The target is a DUF1699 family protein from Methanomethylovorans: MKIRVINSKEEIHAVNQNEEIVHLTFKPHNTDILTLIMQYPQIKALQISSAYHRTISNYVKKCLEIRGVKLLEIDM

The starting binder is a nanobody, numbered sequentially along its chain: QVQLVESGGGLVQPGGSLRLSCAASGFTISSYIMGWFRQDPGKEREFVAALSASGDKTAYADSVKGRFTISRDNAKNTLYLQMNNPKPEDTAVYYCARFGLEPVGGRRLFSMYWGQGTQVTVSS

Here is the predicted structure of the unmutated complex.
């Protein structure tokens, strides 16, 4: 299981087929998250800071549930 | 040409029921996540429900959970929202939506296709 680090929204198209965990180091918009999970059906988890987690709208979190994608909070 | 046409809106009394339909053309409904949103005048559209492409997973806004049911009929290429026990707060224009990826500025980005909407009014 490999973790892919994405440092900007410009990199959201750079996930490989064997990368099932994506770590975002930037503040994602709802569209960035939805684009990621729609583009890459193999993603099982997204890792983001607690601060960014709070900015994600409820309906996007519901869409993650529908796709079986875990939203993980990472401090630091 | 992709189209979503909602129907079945109207006046309903509290405690009654109403079923909304969304006829889809130009694509196969079971290939996409489909949803229902609603909007009061002057407010942002509010999520109501979504159905996975496989049809086996659903999500609901907390305000409608247990009262509304999203479903589809693949043979008719139609999405439904069964509205049981509606409340005056459910009064809104209801929109069918298709979740997708669309070309925007040379990239593929998440985008929704929207229907025209159907008015639901729950009498007080």
């Amino acid at each position: 299981m490999k973790i892919r680090v994405i440092n900007s929204k410009e990199e959201i198209h750079a996930v490989n087929q064997n990368e099932e965990i994506v770590h975002l180091t930037f503040k994602p918009h709802n569209t960035d998250i939805l684009t990621l999970i729609m583009q890459y059906p193999q993603i099982k988890a997204l890792q983001i800071s607690s601060a960014y987690h709070r900015t994600i709208s409820n309906y996007v979190k519901k869409c993650l549930e529908i796709r079986g994608v875990k939203l993980l909070e990472i401090d630091m | 040409q992709v189209q979503l046409v909602e129907s079945g809106g109207g006046l309903v009394q509290p405690g009654g029921s109403l079923r909304l339909s969304c006829a889809a053309s130009g694509f196969t409904i079971s290939s996409y996540i489909m949803g229902w949103f609603r909007q009061d005048p002057g407010k942002e559209r509010e999520f109501v429900a979504a159905l996975s492409a496989s049809g086996d997973k659903t999500a609901y806004a907390d305000s409608v959970k247990g009262r509304f049911t999203i479903s589809r009929d693949n043979a008719k290429n139609t999405l439904y929202l069964q509205m049981n026990n509606p409340k005056p707060e459910d009064t809104a224009v209801y929109y069918c939506a298709r979740f997708g990826l669309e070309p925007v500025g040379g990239r593929r980005l998440f985008s929704m296709y929207w229907g025209q909407g159907t008015q639901v009014t729950v009498s007080s």

The site is mostly helical. Binder CDR3 residues F99, L101 and F110 cover target L34, T35, M38, Q39 and C63. Binder F37, F47 and M112 meet target Y59, binder D62 forms a salt bridge with target K62, and CDR1 and CDR2 reach target I66 and R67. All structures and effects here are computed predictions, unconfirmed by experiment. Each trial is compared with the baseline, the best design so far.

Q: What does L109H/F110G do in CDR3? L109 grazes target H13 and T35, while F110 lies against L34, T35 and M38 and makes a backbone hydrogen bond to T35.

A: The variant ranks far lower, with no reliable pose. Losing the ring probably uncovers a hydrophobic patch, though the histidine may contribute.

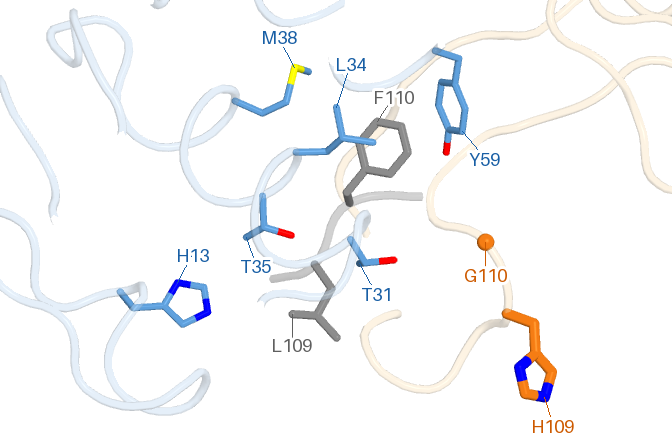
L109H/F110G laid onto the baseline pose near target H13, T35 and M38, with old side chains gray, new ones orange and target residues blue. In every panel, a dashed line is a polar contact in that particular model; a bond that most other predictions lack is treated as absent in the text.

Q: How does I33V/R107I fare? I33 in CDR1 rests against target R67, and R107 in CDR3 brushes K9, E10 and H13.

A: The predicted effect is strongly negative, and the binder cannot be placed confidently. Shortening I33 or removing a charge near target E10 could be responsible.

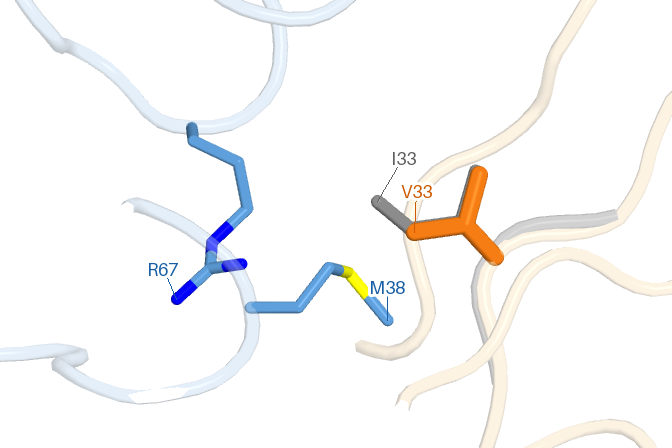
I33V overlaid on the baseline pose beside target M38 and R67.

Q: What about G100R/R108S in CDR3, where G100 skims target M38 and R108 skims H13, T35 and Q39?

A: The rank is essentially unchanged, so the baseline stays. Both new residues keep the same faint contacts, suggesting tolerant positions at the rim.

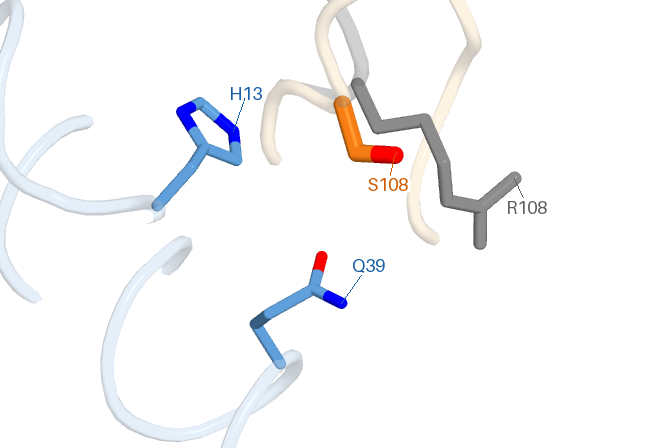
R108S beside target H13 and Q39.

Q: What follows from A59Y/R107Y? A59 in CDR2 sits against target K62 and I66, and R107 lightly meets K9, E10 and H13.

A: This design ranks far lower and has no dependable pose. Tyrosine may be too bulky for the alanine's space, but neither replacement is tested alone.

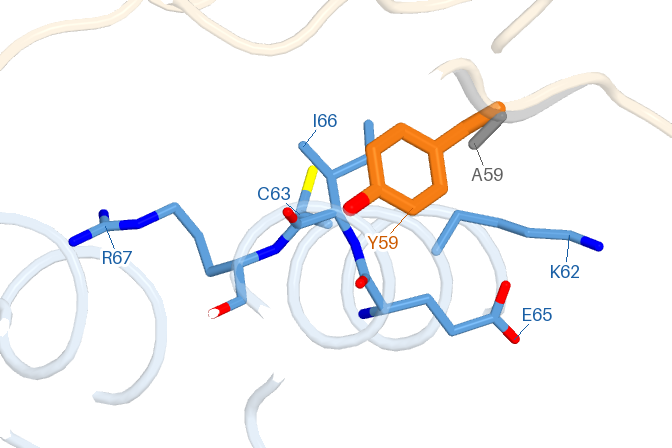
A59Y overlaid on the baseline pose near target K62 and I66.

Q: And K57F/R107Y, which pairs the same CDR3 replacement with a change to the CDR2 lysine lying against target I66?

A: The predicted effect is again strongly negative, with no clear placement. The shared R107Y could explain both results, or a rigid ring may fit less well than flexible lysine.

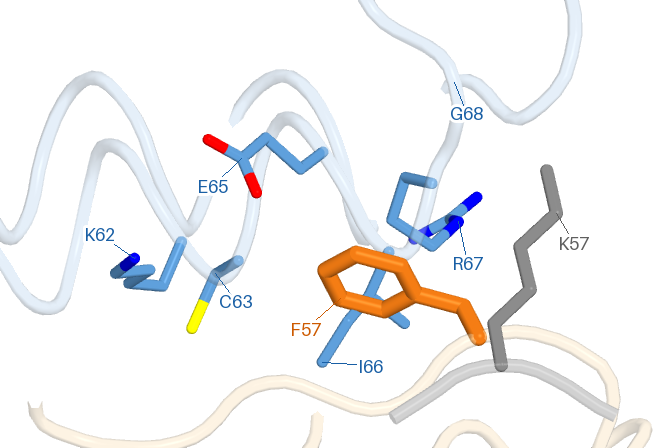
K57F on the baseline pose near target E65, I66 and R67.

Q: What happens with S52G/L101Y? S52 in CDR2 just reaches target I66, while L101 nestles against T35, M38 and Q39.

A: It ranks far lower, and no convincing complex emerges. Tyrosine might crowd the target helix, and glycine might loosen CDR2.

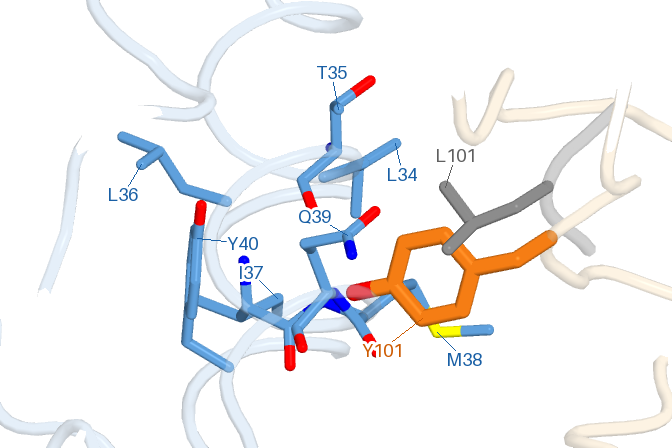
L101Y on the baseline pose against target T35, M38 and Q39.

Q: How does G100L/F110K compare, changing the glycine near target M38 and the ring covering L34, T35 and M38?

A: Its predicted effect is strongly negative, leaving the pose uncertain. A charged lysine seems poorly suited to this largely nonpolar patch, although G100L may also matter.

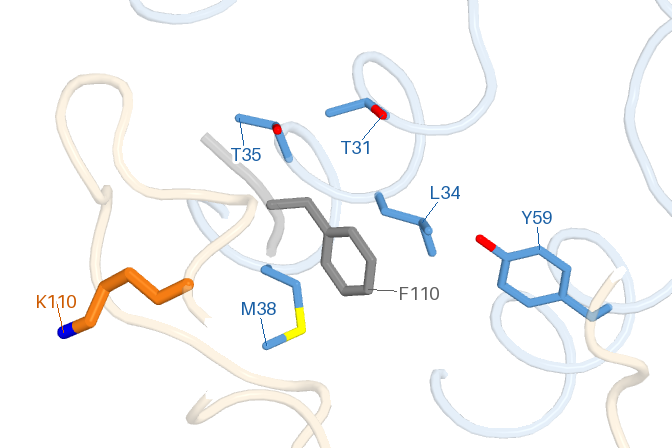
F110K overlaid on the baseline pose by target L34, T35 and M38.

Q: What does T58S do, at a CDR2 position in marginal contact with target I66?

A: It ranks higher and becomes the baseline. Serine touches I66 just as lightly, so the contacts do not explain the gain.

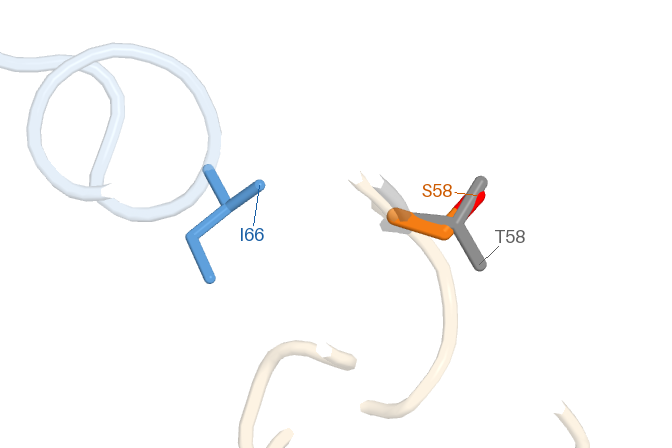
T58S near target I66.

Q: What comes of R108P/M112I in CDR3? R108 grazes target H13, T35 and Q39, and M112 leans on Y59.

A: The predicted effect is positive, and both replacements carry forward. P108 settles against target H13, while I112 has no consistent target contact in this model. Proline may stiffen the loop in a useful shape, but its share cannot be separated.

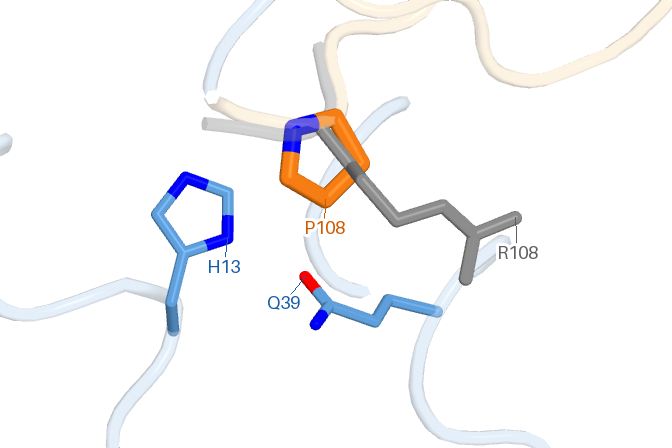
R108P beside target H13 and Q39.

Q: How does F99S/P108N fare, with F99 resting on target C63 and P108 on H13?

A: The pair ranks far lower and yields no trustworthy pose. Two nonpolar side chains become polar, plausibly costing both packing and loop shape.

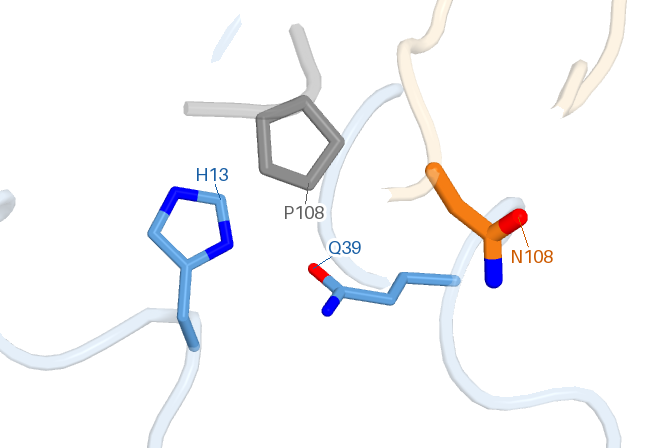
P108N on the baseline pose near target H13 and Q39.

Q: What about F99V alone, at that same contact with target C63?

A: The predicted effect is strongly negative, with no secure placement. Hydrophobicity alone appears insufficient here: valine, short and branched close to the backbone, may leave the space unfilled.

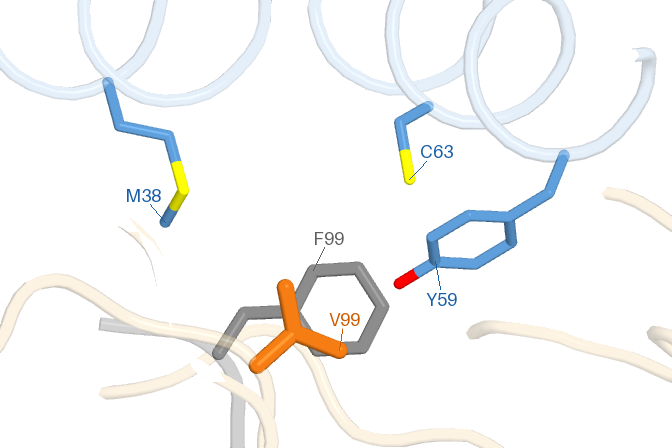
F99V with target M38, Y59 and C63.

Q: What does F110D do by itself, replacing the ring over target L34, T35 and M38?

A: It ranks far lower. The binder adopts a different pose, with D110 against target H29 and N30 and hydrogen bonded to the N30 backbone. This isolates the importance of position 110, where burying a carboxylate in the original patch would probably be costly.

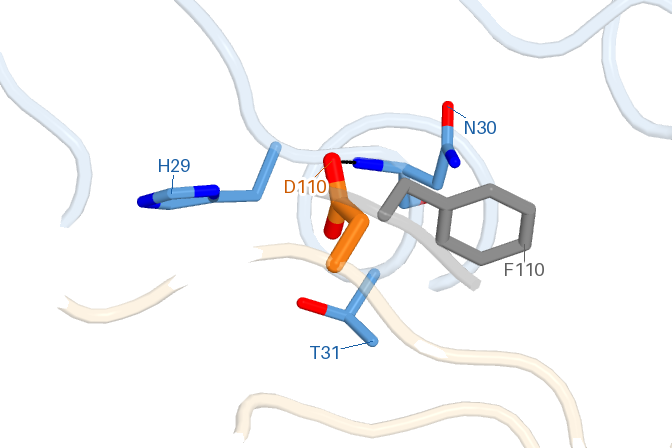
F110D near target H29, N30 and T31, with the old binder laid onto the new pose.

Q: How does L101F compare, where leucine fits against target T35, M38 and Q39?

A: The variant ranks lower. Phenylalanine meets the same residues, but binder I33 loses its packing against target I66. The larger ring may nudge the binder enough to disturb that contact.

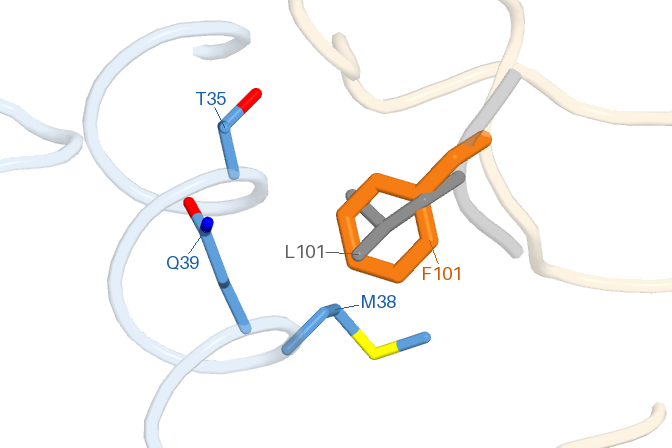
L101F against target T35, M38 and Q39.

Q: What follows from K57N/F110Q? K57 lies along target I66, and F110 covers L34, T35 and M38.

A: A strongly negative predicted effect follows, without a reliable pose. Glutamine is neutral, so the trouble at 110 may extend to polarity in general, though K57N could contribute.

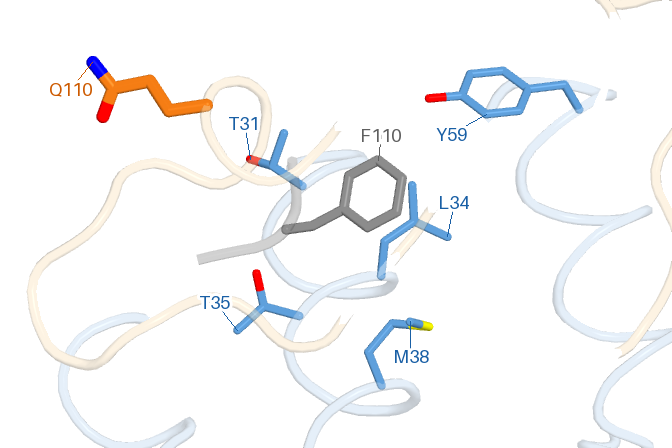
F110Q overlaid on the baseline pose near target L34, T35 and M38.

Q: And I33M/F110K, with I33 now touching target I66 and R67, and F110 on its usual patch?

A: It ranks far lower. In an altered pose, M33 meets target C63, I66 and R67, while K110 finds no lasting partner. The missing ring is the likelier cause, given the other results at 110.

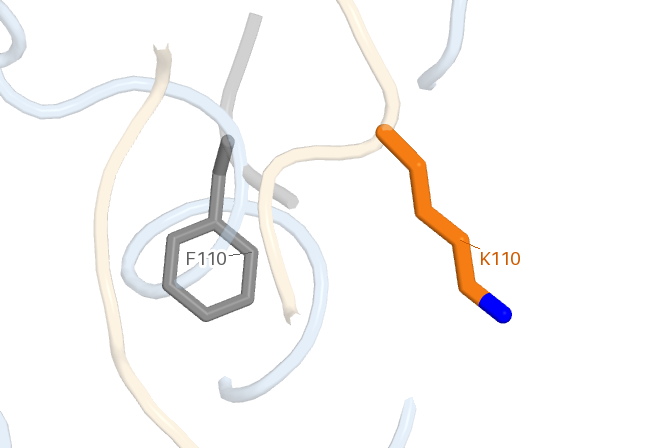
F110K with the old binder laid onto the new pose and no target residue close enough to draw.

Q: What happens with A59F/G100V, where A59 abuts target K62 and G100 brushes M38?

A: The predicted effect is strongly negative, and placement is uncertain. Position 100 accepts arginine in an earlier pair, so crowding at 59 seems plausible, although valine could also strain the loop.

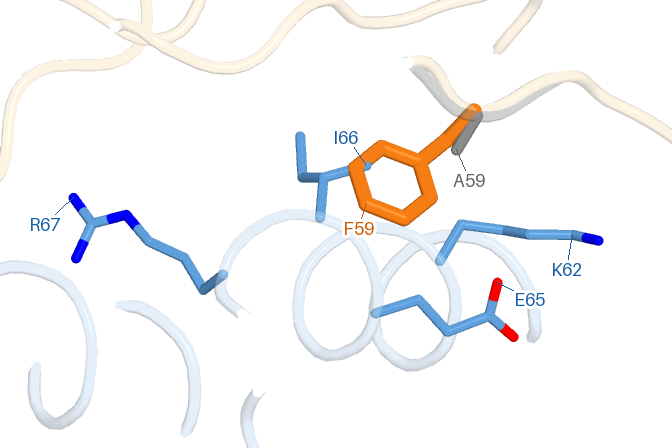
A59F on the baseline pose near target K62, E65 and I66.

Q: What does F99L/L109T do? F99 presses on target C63, and L109 only skims T35.

A: The design ranks higher and is the new baseline. L99 lightly touches target M38 and C63, and T109 still skims T35. New packing appears elsewhere: binder I33 with target M38, P108 with Q39, and F110 with T31. Leucine, longer than valine but smaller than phenylalanine, may let its neighbors settle closer, though L109T may share the credit.

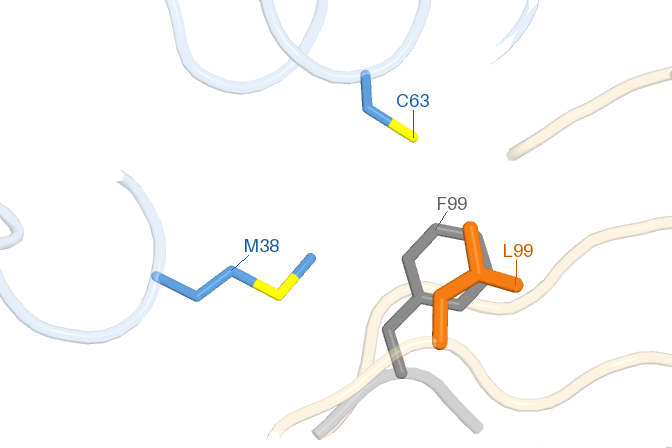
F99L beside target M38 and C63.

Q: How does L51T/K57R fare in CDR2, where L51 grazes target I66 and K57 rests on it?

A: The predicted effect is neutral, and neither replacement is kept. T51 and R57 preserve those contacts. Binder A59 gains packing with target I66 while F110 loses it with target T31, changes that may cancel.

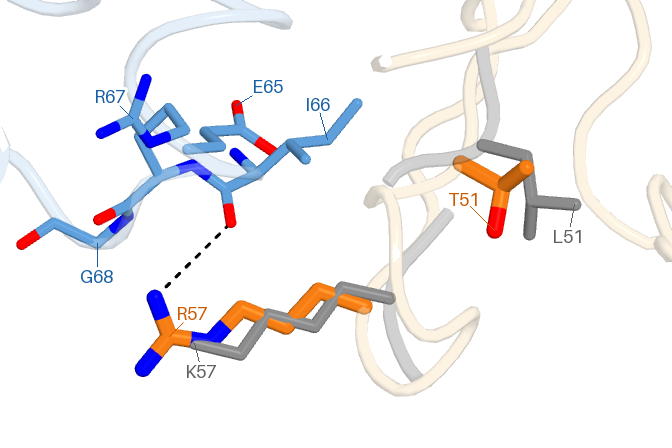
L51T/K57R near target E65, I66 and R67.

The best design carries T58S/F99L/R108P/L109T/M112I and ranks far higher than the start, with a moderately confident predicted interface: QVQLVESGGGLVQPGGSLRLSCAASGFTISSYIMGWFRQDPGKEREFVAALSASGDKSAYADSVKGRFTISRDNAKNTLYLQMNNPKPEDTAVYYCARLGLEPVGGRPTFSIYWGQGTQVTVSS

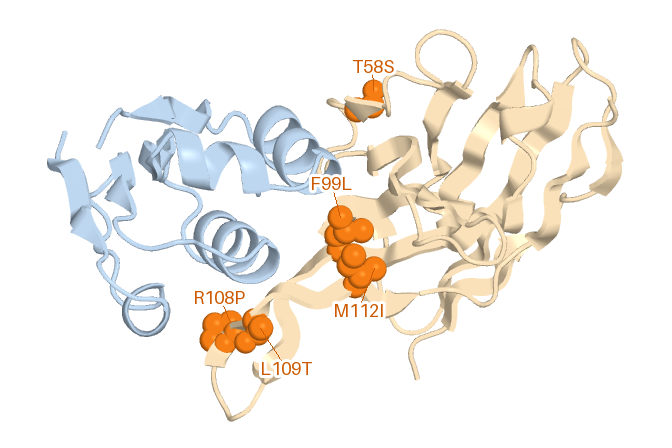
The final complex, with the target pale blue, the binder pale orange and side chains that differ from the start as orange spheres.

The predictions favor a binder that covers the target helix around L34, T35 and M38 with well-fitted nonpolar side chains. Binder F110 is the clearest anchor, since every variant lacking it ranks far lower. Position 101 favors leucine over an aromatic ring, and 99 favors leucine or phenylalanine over valine. At the rim, binder R107 and P108 lie against target H13, and serine is preferred to threonine at 58 for no evident reason.

In the final model, binder F37, F47, F110 and I112 surround target Y59, while binder D62 and the Y60 backbone hold target K62, although the framework positions are untested. Binder I33 spans target M38, I66 and R67, and a long lysine or arginine at 57 suits target I66. The predictions argue against polar or tiny residues at 110 and short ones at 99. Less certainly, because the evidence comes from pairs, they also disfavor rings at 57 or 59 and the loss of R107.